# Mutating a nanobody against a DUF559 domain-containing protein

The nanobody covers a largely nonpolar helix on its target, a DUF559 domain-containing protein from Pseudomonadota, along with nearby loops, a strand and a short second helix. All structures and outcomes here are computed, and none has been confirmed by experiment.

Target sequence: MALRFRGPSPRTTARARRLRREATPAEKRLWNQIKDRRLAGHKFVRQVPIGPYFTDFVCREARLVVEVDGGQHCESAHDLRRDAFLRAEGFEVLRFWNVDIFGAMDGVLTAILARLPPTGEV

Starting nanobody: EVQLVESGGGLVQPGGSLTLSCAASGSSFSTYAVAWYRQAPGKKRELVAGIGPRGVTLYADSVKGRFTISRDNAKNSVYLQMNSLRAEDTAVYYCAVIEFSGGLKFHWGQGTLVTVSS

Predicted structure:
């Protein structure tokens, strides 16, 4: 058991886990394509905190955030602030519509691949 | 506007090899991801392999270890080396440039037929 030394108690870890959103069907479908270094050997991690924001998927090697959007693309000032923060932290943000995930996954993967550097050894 | 011309298709025996070429005109491949797709009779068009501008590749599981995608940006060309060909590889093969600028956009070639038959 890894020791959980952050915060005053083990309950802090449980609270952090509850702040994660449940993955949508589109997010699950994309994750299945990129998990376990399936996309060109790059490591993606899902539901990653960067500053005050949770992100859908991150490849730190490429400084790339990939977001899946349920169709409310222009919806909130919060989303605009979030993307601005991520870009200020040096991340490129790619945002795909659910319709692209379900209908054009191969195009989604190829667009992500366009942002990936050659992999180094792990 | 990019125009794509595929070539190299033909008839080949099972276990044989074939190299497909995709040449661009009108625009440079150097900034685009490029992919090979195929469509067998009565089936949906499916991704075979893709390659990013920096040479990072992906492959469909059905072709891994048998097919190799490569690119030559100086010639604005992308290649698909197909080895250990099988009857199920029979299809029209299409080259596509995938552009992402606020959304996905595909630019398709006309296709080249590959037939694997004894």
């Amino acid at each position: 058991m890894a020791l959980r030394f952050r915060g005053p108690s083990p309950r802090t870890t449980a609270r952090a886990r509850r702040l994660r959103r449940e993955a949508t069907p589109a997010e699950k479908r994309l994750w299945n394509q990129i998990k376990d270094r399936r996309l060109a050997g790059h490591k993606f991690v899902r539901q990653v905190p960067i500053g005050p924001y949770f992100t859908d998927f991150v490849c730190r090697e490429a400084r790339l955030v990939v977001e899946v959007d349920g169709g409310q693309h222009c919806e909130s000032a919060h989303d605009l602030r979030r993307d601005a923060f991520l870009r200020a932290e040096g991340f490129e943000v790619l945002r795909f519509w659910n319709v692209d995930i379900f209908g054009a996954m191969d195009g989604v993967l190829t667009a992500i691949l366009a942002r990936l550097p050659p992999t180094g050894e792990v | 506007e990019v125009q794509l011309v595929e070539s190299g298709g033909g008839l080949v025996q099972p276990g044989g090899s074939l190299t497909l070429s995709c040449a661009a005109s009108g625009s440079s491949f150097s900034t685009y991801a490029v992919a090979w797709y195929r469509q067998a009779p009565g089936k949906k068009r499916e991704l075979v392999a893709g390659i990013g501008p920096r040479g990072v590749t992906l492959y469909a599981d059905s072709v891994k270890g048998r097919f190799t995608i490569s690119r030559d940006n100086a010639k604005n060309s992308v290649y698909l080396q197909m080895n250990s060909l099988r009857a199920e590889d029979t299809a029209v093969y299409y080259c596509a440039v995938i552009e992402f600028s606020g959304g996905l956009k595909f630019h398709w070639g006309q296709g080249t037929l590959v037939t694997v038959s004894s």

The target's main helix spans D106 to A114. The binder's framework residues Y37 and L47 meet it at D106, CDR2 covers the far end and the L116–P118 loop beyond, and CDR3 reaches toward the L94–W97 strand. This starting design is the first running best.

## V56R and L104I

Together, V56R and L104I seem to diminish predicted affinity sharply. Binder V56 in CDR2 originally rests against target L113 and L116–P118, while L104 in CDR3 meets target D100, G107 and V108. The mutant cannot be placed reliably. A charge in a nonpolar patch may be responsible, but so may isoleucine's different branching.

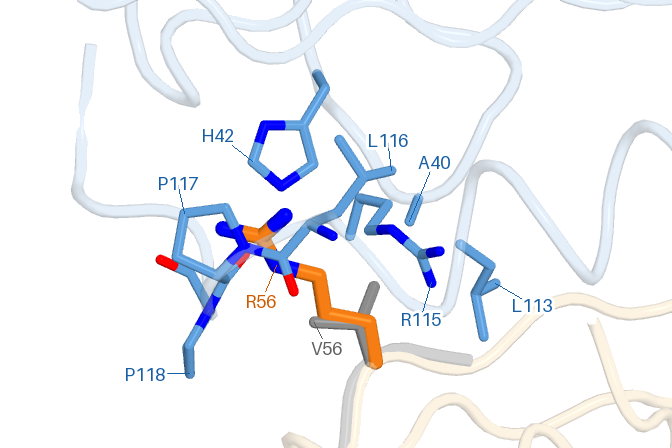
V56R is overlaid on the earlier pose near target L113 and L116–P118, with the old side chain gray, the new one orange and target residues blue. In every panel, a dashed line is a polar contact in that particular model; the text follows the consensus of the predictions, so the two can differ.

## G50F and F106L

Carrying G50F and F106L, the binder is predicted to be severely impaired in binding relative to the running best. Binder G50 in CDR2 only grazes target L113, and F106 in CDR3 covers target G107. No dependable complex emerges, so crowding by the added ring and loss of the old one both remain possible causes.

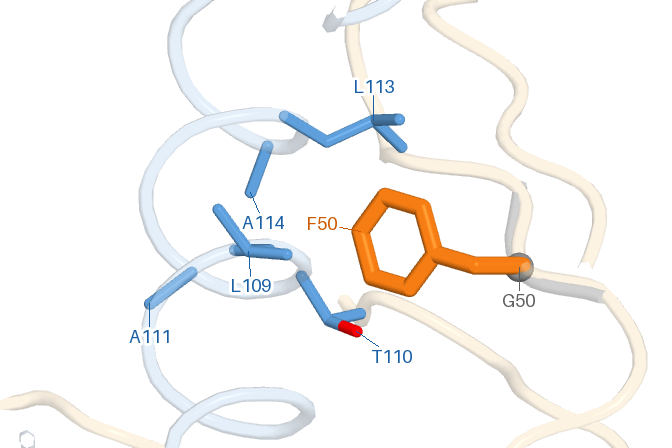
G50F is overlaid on the earlier pose beside target L109, T110 and L113.

## G52V and R54W

The G52V/R54W mutant's modelled engagement with the target likely fades drastically. In the running best, binder G52 skims target L113 and A114, while R54 hydrogen-bonds to the target's R115 backbone and touches P117. Both mutations make CDR2 bulkier, which may prevent a close approach, although the mutant's position is uncertain.

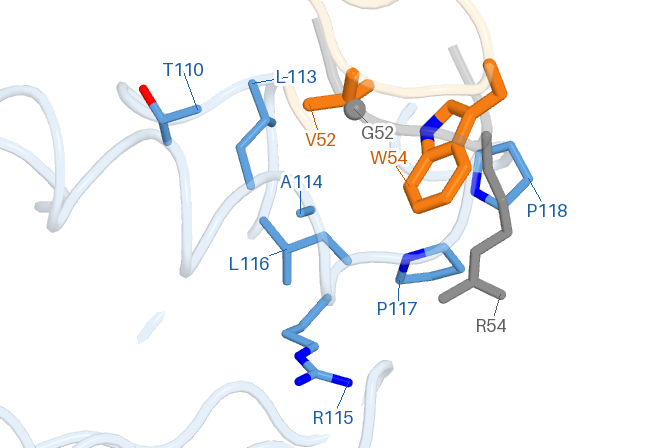
R54W and G52V appear with target L113, A114, R115 and P117.

## P53V and R54P

Set against the running best, the P53V/R54P mutant is computed to be far inferior in binding. Binder P53 normally sits on target A114. Moving the proline one place along could reshape CDR2, and it also removes the arginine that reaches target R115. There is no trustworthy model to separate these effects.

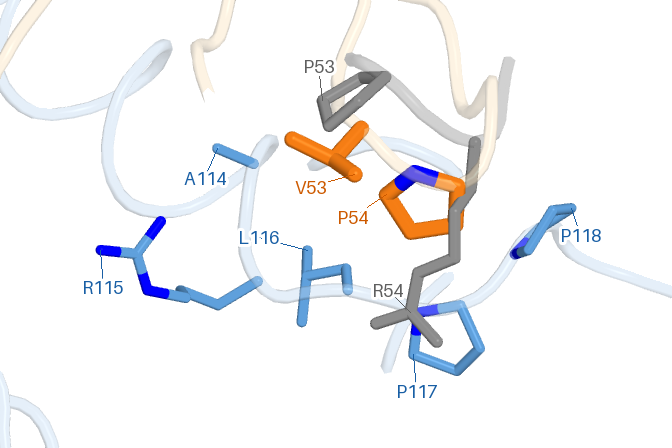
R54P and P53V appear beside target A114–P118.

## A33S and I98V

The pair A33S and I98V seems to enhance predicted affinity. In CDR1, binder S33 keeps alanine's contact with target T110 and adds hydrogen bonds to the backbone of T110 and A114. In CDR3, the shorter V98 still meets target T110 and now touches G107 too. A small hydroxyl and a trimmer nonpolar group may fit the helix more snugly, but neither can be credited alone. This mutant becomes the running best.

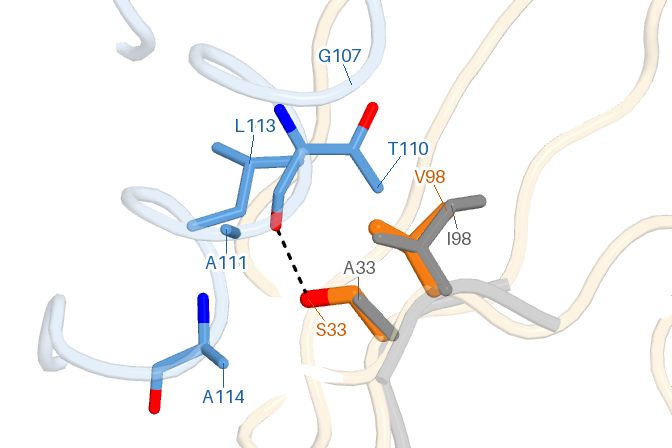
A33S and I98V appear with target G107, T110 and A114.

## S33A and V98A

With S33A and V98A, the binder's expected binding is impaired relative to the running best. Binder A33 touches target L113 and A114 but lacks serine's hydrogen bonds, while A98 retains valine's partners. Elsewhere, binder R54 loses its bond to target R115 and binder L58 leaves target L109. New framework hydrogen bonds to target D106 apparently do not compensate.

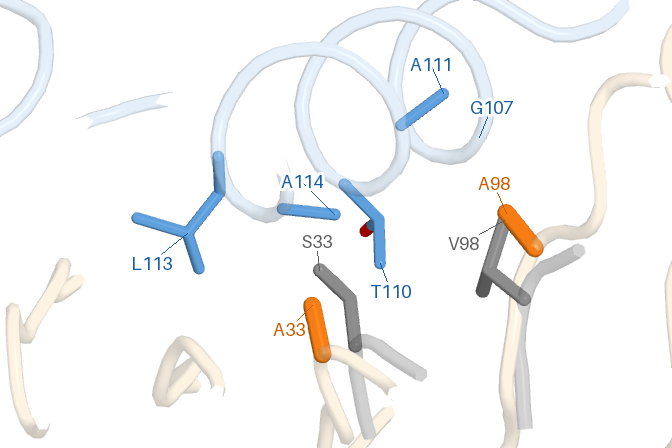
S33A and V98A appear with target G107, T110, L113 and A114.

## V56Y

The V56Y mutant's engagement with the target is predicted to fade steeply. Binder V56 nestles among target L113 and L116–P118, whereas tyrosine yields no credible arrangement. Because this mutation comes alone, it suggests that the site has too little room for an aromatic ring.

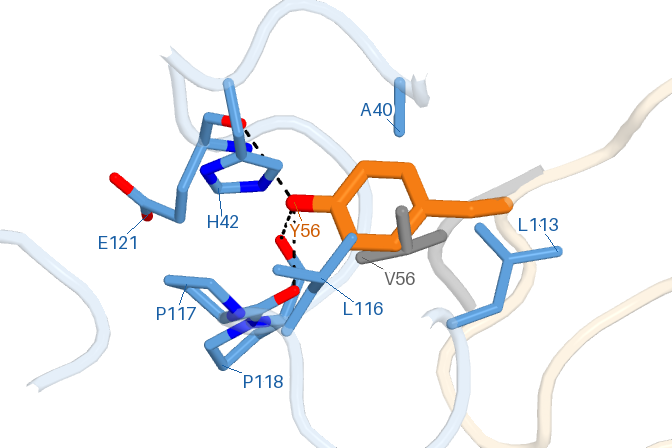
V56Y appears among target L113, L116, P117 and P118.

## V98A and F100P

Compared with the running best, the V98A/F100P mutant shows inferior predicted binding. Binder A98 keeps target G107 but loses T110. Binder F100 had lain against target L94 and F96, and proline reaches only A111. Thinner nonpolar contact may explain the decline, even though binder L104 gains a backbone hydrogen bond to target D100 and binder F106 now meets target A104.

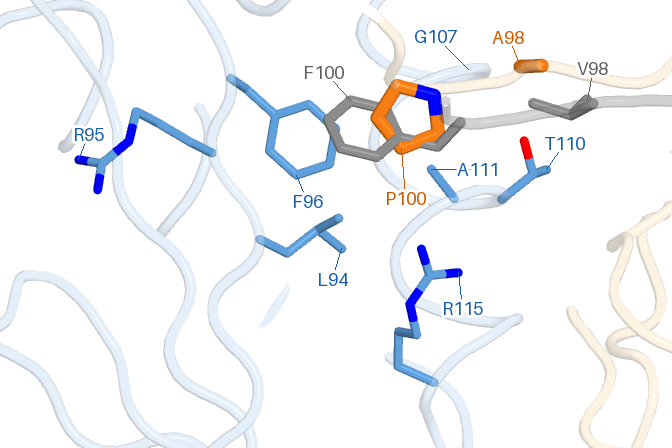
F100P and V98A appear with target L94, F96, G107 and A111.

## V56W

V56W seems to diminish modelled affinity greatly. The valine beside target L113 and L116 gives way to the largest side chain, and the binder finds no well-defined placement. Tryptophan is largely hydrophobic, so, as with tyrosine, size is the more plausible obstacle.

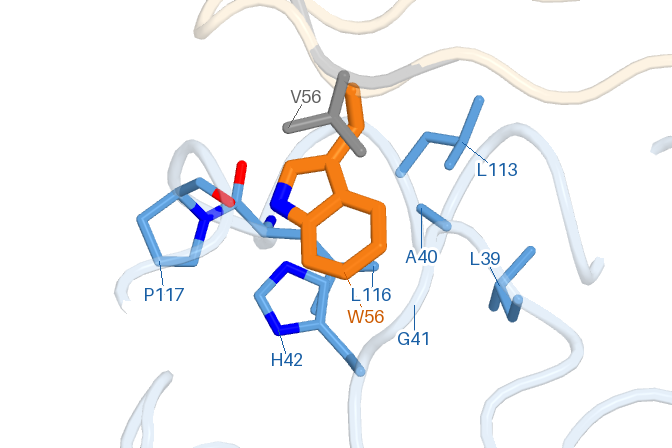
V56W is overlaid on the earlier pose near target A40, H42, L113 and L116.

## G52V and F106N

Carrying G52V and F106N, the binder is computed to bind far more weakly than the running best. Valine adds bulk near target L113, and asparagine replaces the ring over target G107 with a small polar group. The resulting geometry is unresolved. G52V has now accompanied another large loss, which casts suspicion on it without isolating it.

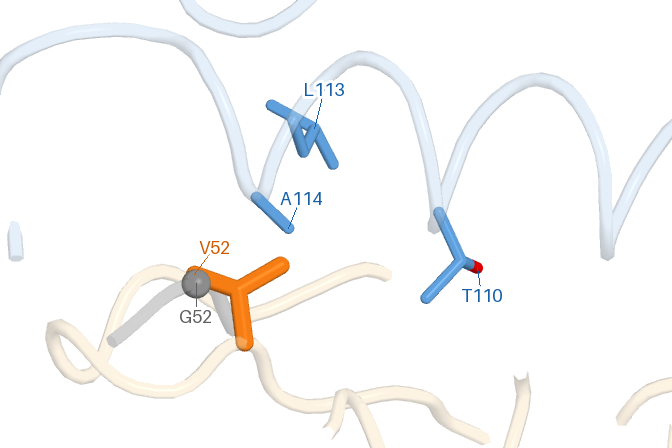
G52V appears beside target T110, L113 and A114.

## G52P and V56P

The G52P/V56P mutant's predicted engagement likely falls away sharply. Binder G52 and V56 flank the CDR2 turn, near target L113 and the loop that follows it. Proline restricts backbone angles and removes an amide hydrogen, so the turn may distort, though the model is too uncertain to show this.

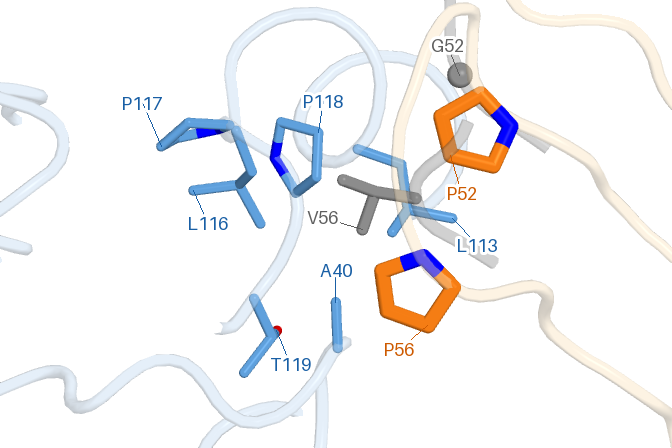
V56P and G52P appear with target L113 and L116–P118.

## V56L and T57W

Set against the running best, the V56L/T57W mutant is found inferior in computed binding. Binder L56 keeps target L116 and P118 but trades L113 and P117 for A40. Binder W57, like threonine, only brushes target A40 and L113. Binder S33 also loses its bond to target A114, suggesting that added bulk shifts the nanobody on the helix.

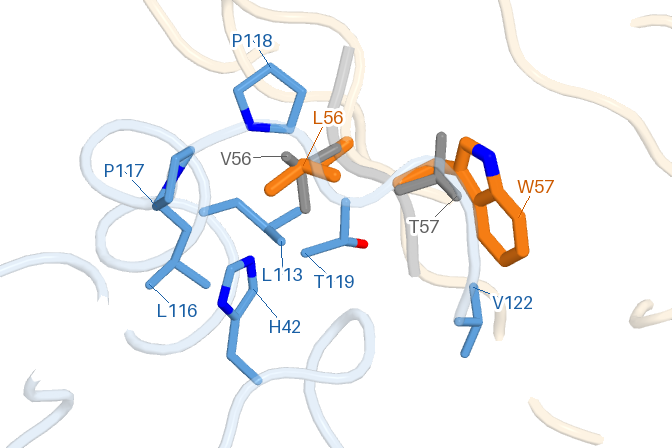
V56L and T57W appear near target L113, L116, P117 and P118.

## R54N

R54N seems to lower predicted affinity. Binder N54 touches target P118, giving up arginine's contact with P117 and its hydrogen bond to the R115 backbone. Asparagine can also donate hydrogen bonds, but it is probably too short to lie along this loop as arginine does.

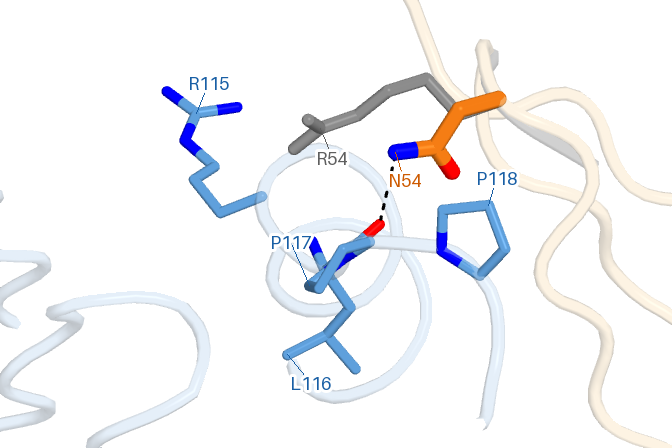
R54N appears beside target R115–P118.

## S33R and R54K

With S33R and R54K, the binder's modelled binding is greatly impaired relative to the running best. Binder S33 lies close enough to bond to the target backbone at T110 and A114, where arginine probably has little room. Lysine preserves the charge at binder position 54 but alters its hydrogen-bonding geometry. Without a convincing complex, their shares of the loss are unknown.

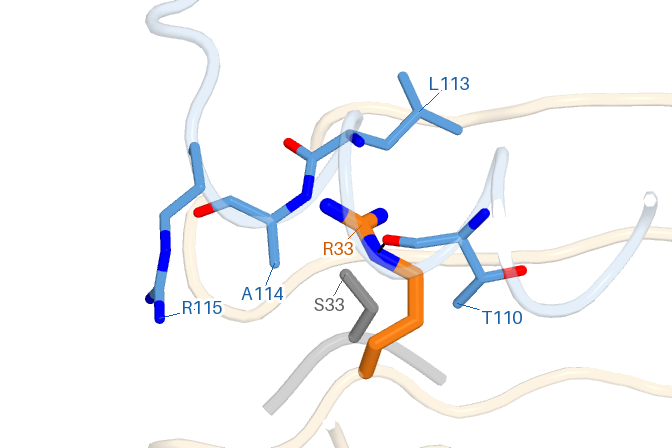
S33R appears with target T110, L113, A114 and R115.

## F100G and S101G

The F100G/S101G mutant's engagement with the target is predicted to intensify. Binder F100 surrenders its contacts with target L94 and F96, S101 had no lasting partner, and both glycines merely skim the strand. The gains lie nearby: binder G103 forms a backbone-to-backbone hydrogen bond with target R95, the binder's L104 backbone bonds to target D100, and binder V98 reaches target A111. A more flexible CDR3 may be free to settle against the strand. Both mutations join S33 and V98 in the running best.

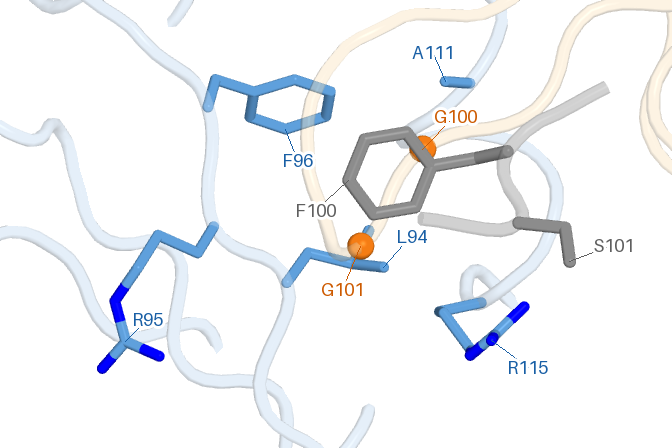
F100G and S101G appear with target L94, R95, F96 and A111.

## G103R

Against the new running best, the G103R mutant shows superior predicted binding. Binder R103 lies along target W97, V99 and D100 and forms a salt bridge with D100. The backbone bond to target R95 passes to binder G102. Arginine's long stem and charged tip plausibly suit this mixed patch, outweighing the contacts lost by binder V56 with target P118 and by binder V98 with target A111. The mutation is kept.

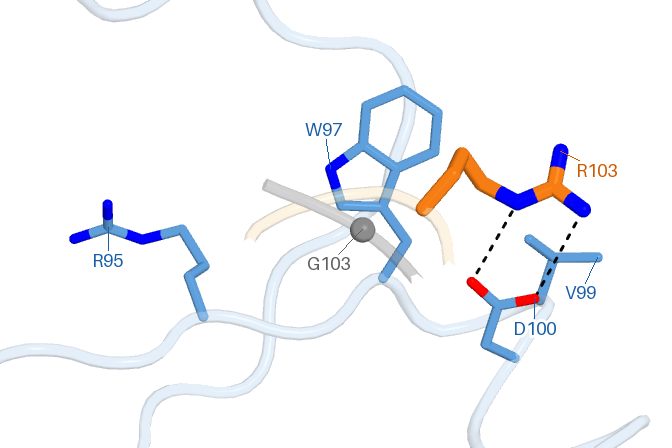
G103R appears with target R95, W97, V99 and D100.

## The design with A33S, I98V, F100G, S101G and G103R

The best design overall carries these five mutations. It is predicted to bind far better than the starting nanobody, and its interface is modelled with confidence.

Final nanobody: EVQLVESGGGLVQPGGSLTLSCAASGSSFSTYSVAWYRQAPGKKRELVAGIGPRGVTLYADSVKGRFTISRDNAKNSVYLQMNSLRAEDTAVYYCAVVEGGGRLKFHWGQGTLVTVSS

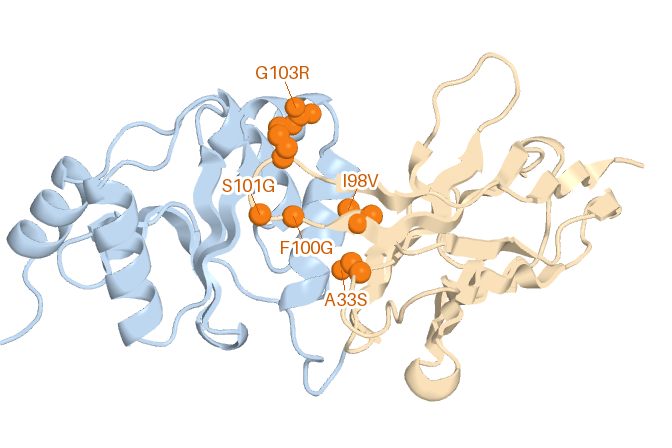
The whole final complex shows the target in pale blue, the binder in pale orange and the side chains that differ from the start as orange spheres.

## What this target wants from a binder

Along the main helix, the predictions favor small side chains: binder S33 to bond to the target backbone, paired with V98 over target G107 and T110. Binder Y37 and L47 meet target D106, and binder L58 covers target L109 and L113, although these framework positions were never varied.

In CDR3, the predictions favor glycines at 100 and 101, a backbone able to pair with target R95, and arginine at 103 facing target D100. The binder's nonpolar L104 and F106 remain around target G107.

In CDR2, they favor compact valine at 56 and arginine over asparagine at 54. In the final model, binder V56 touches target L116, and R54 rests on target P117 and P118 without its earlier hydrogen bond, so its reach may matter more than that bond. Aromatic rings at 56 are the clearest thing to avoid. Bulk at binder positions 33, 50 or 52 and new prolines in CDR2 also look unfavorable, although that evidence comes only from paired mutations.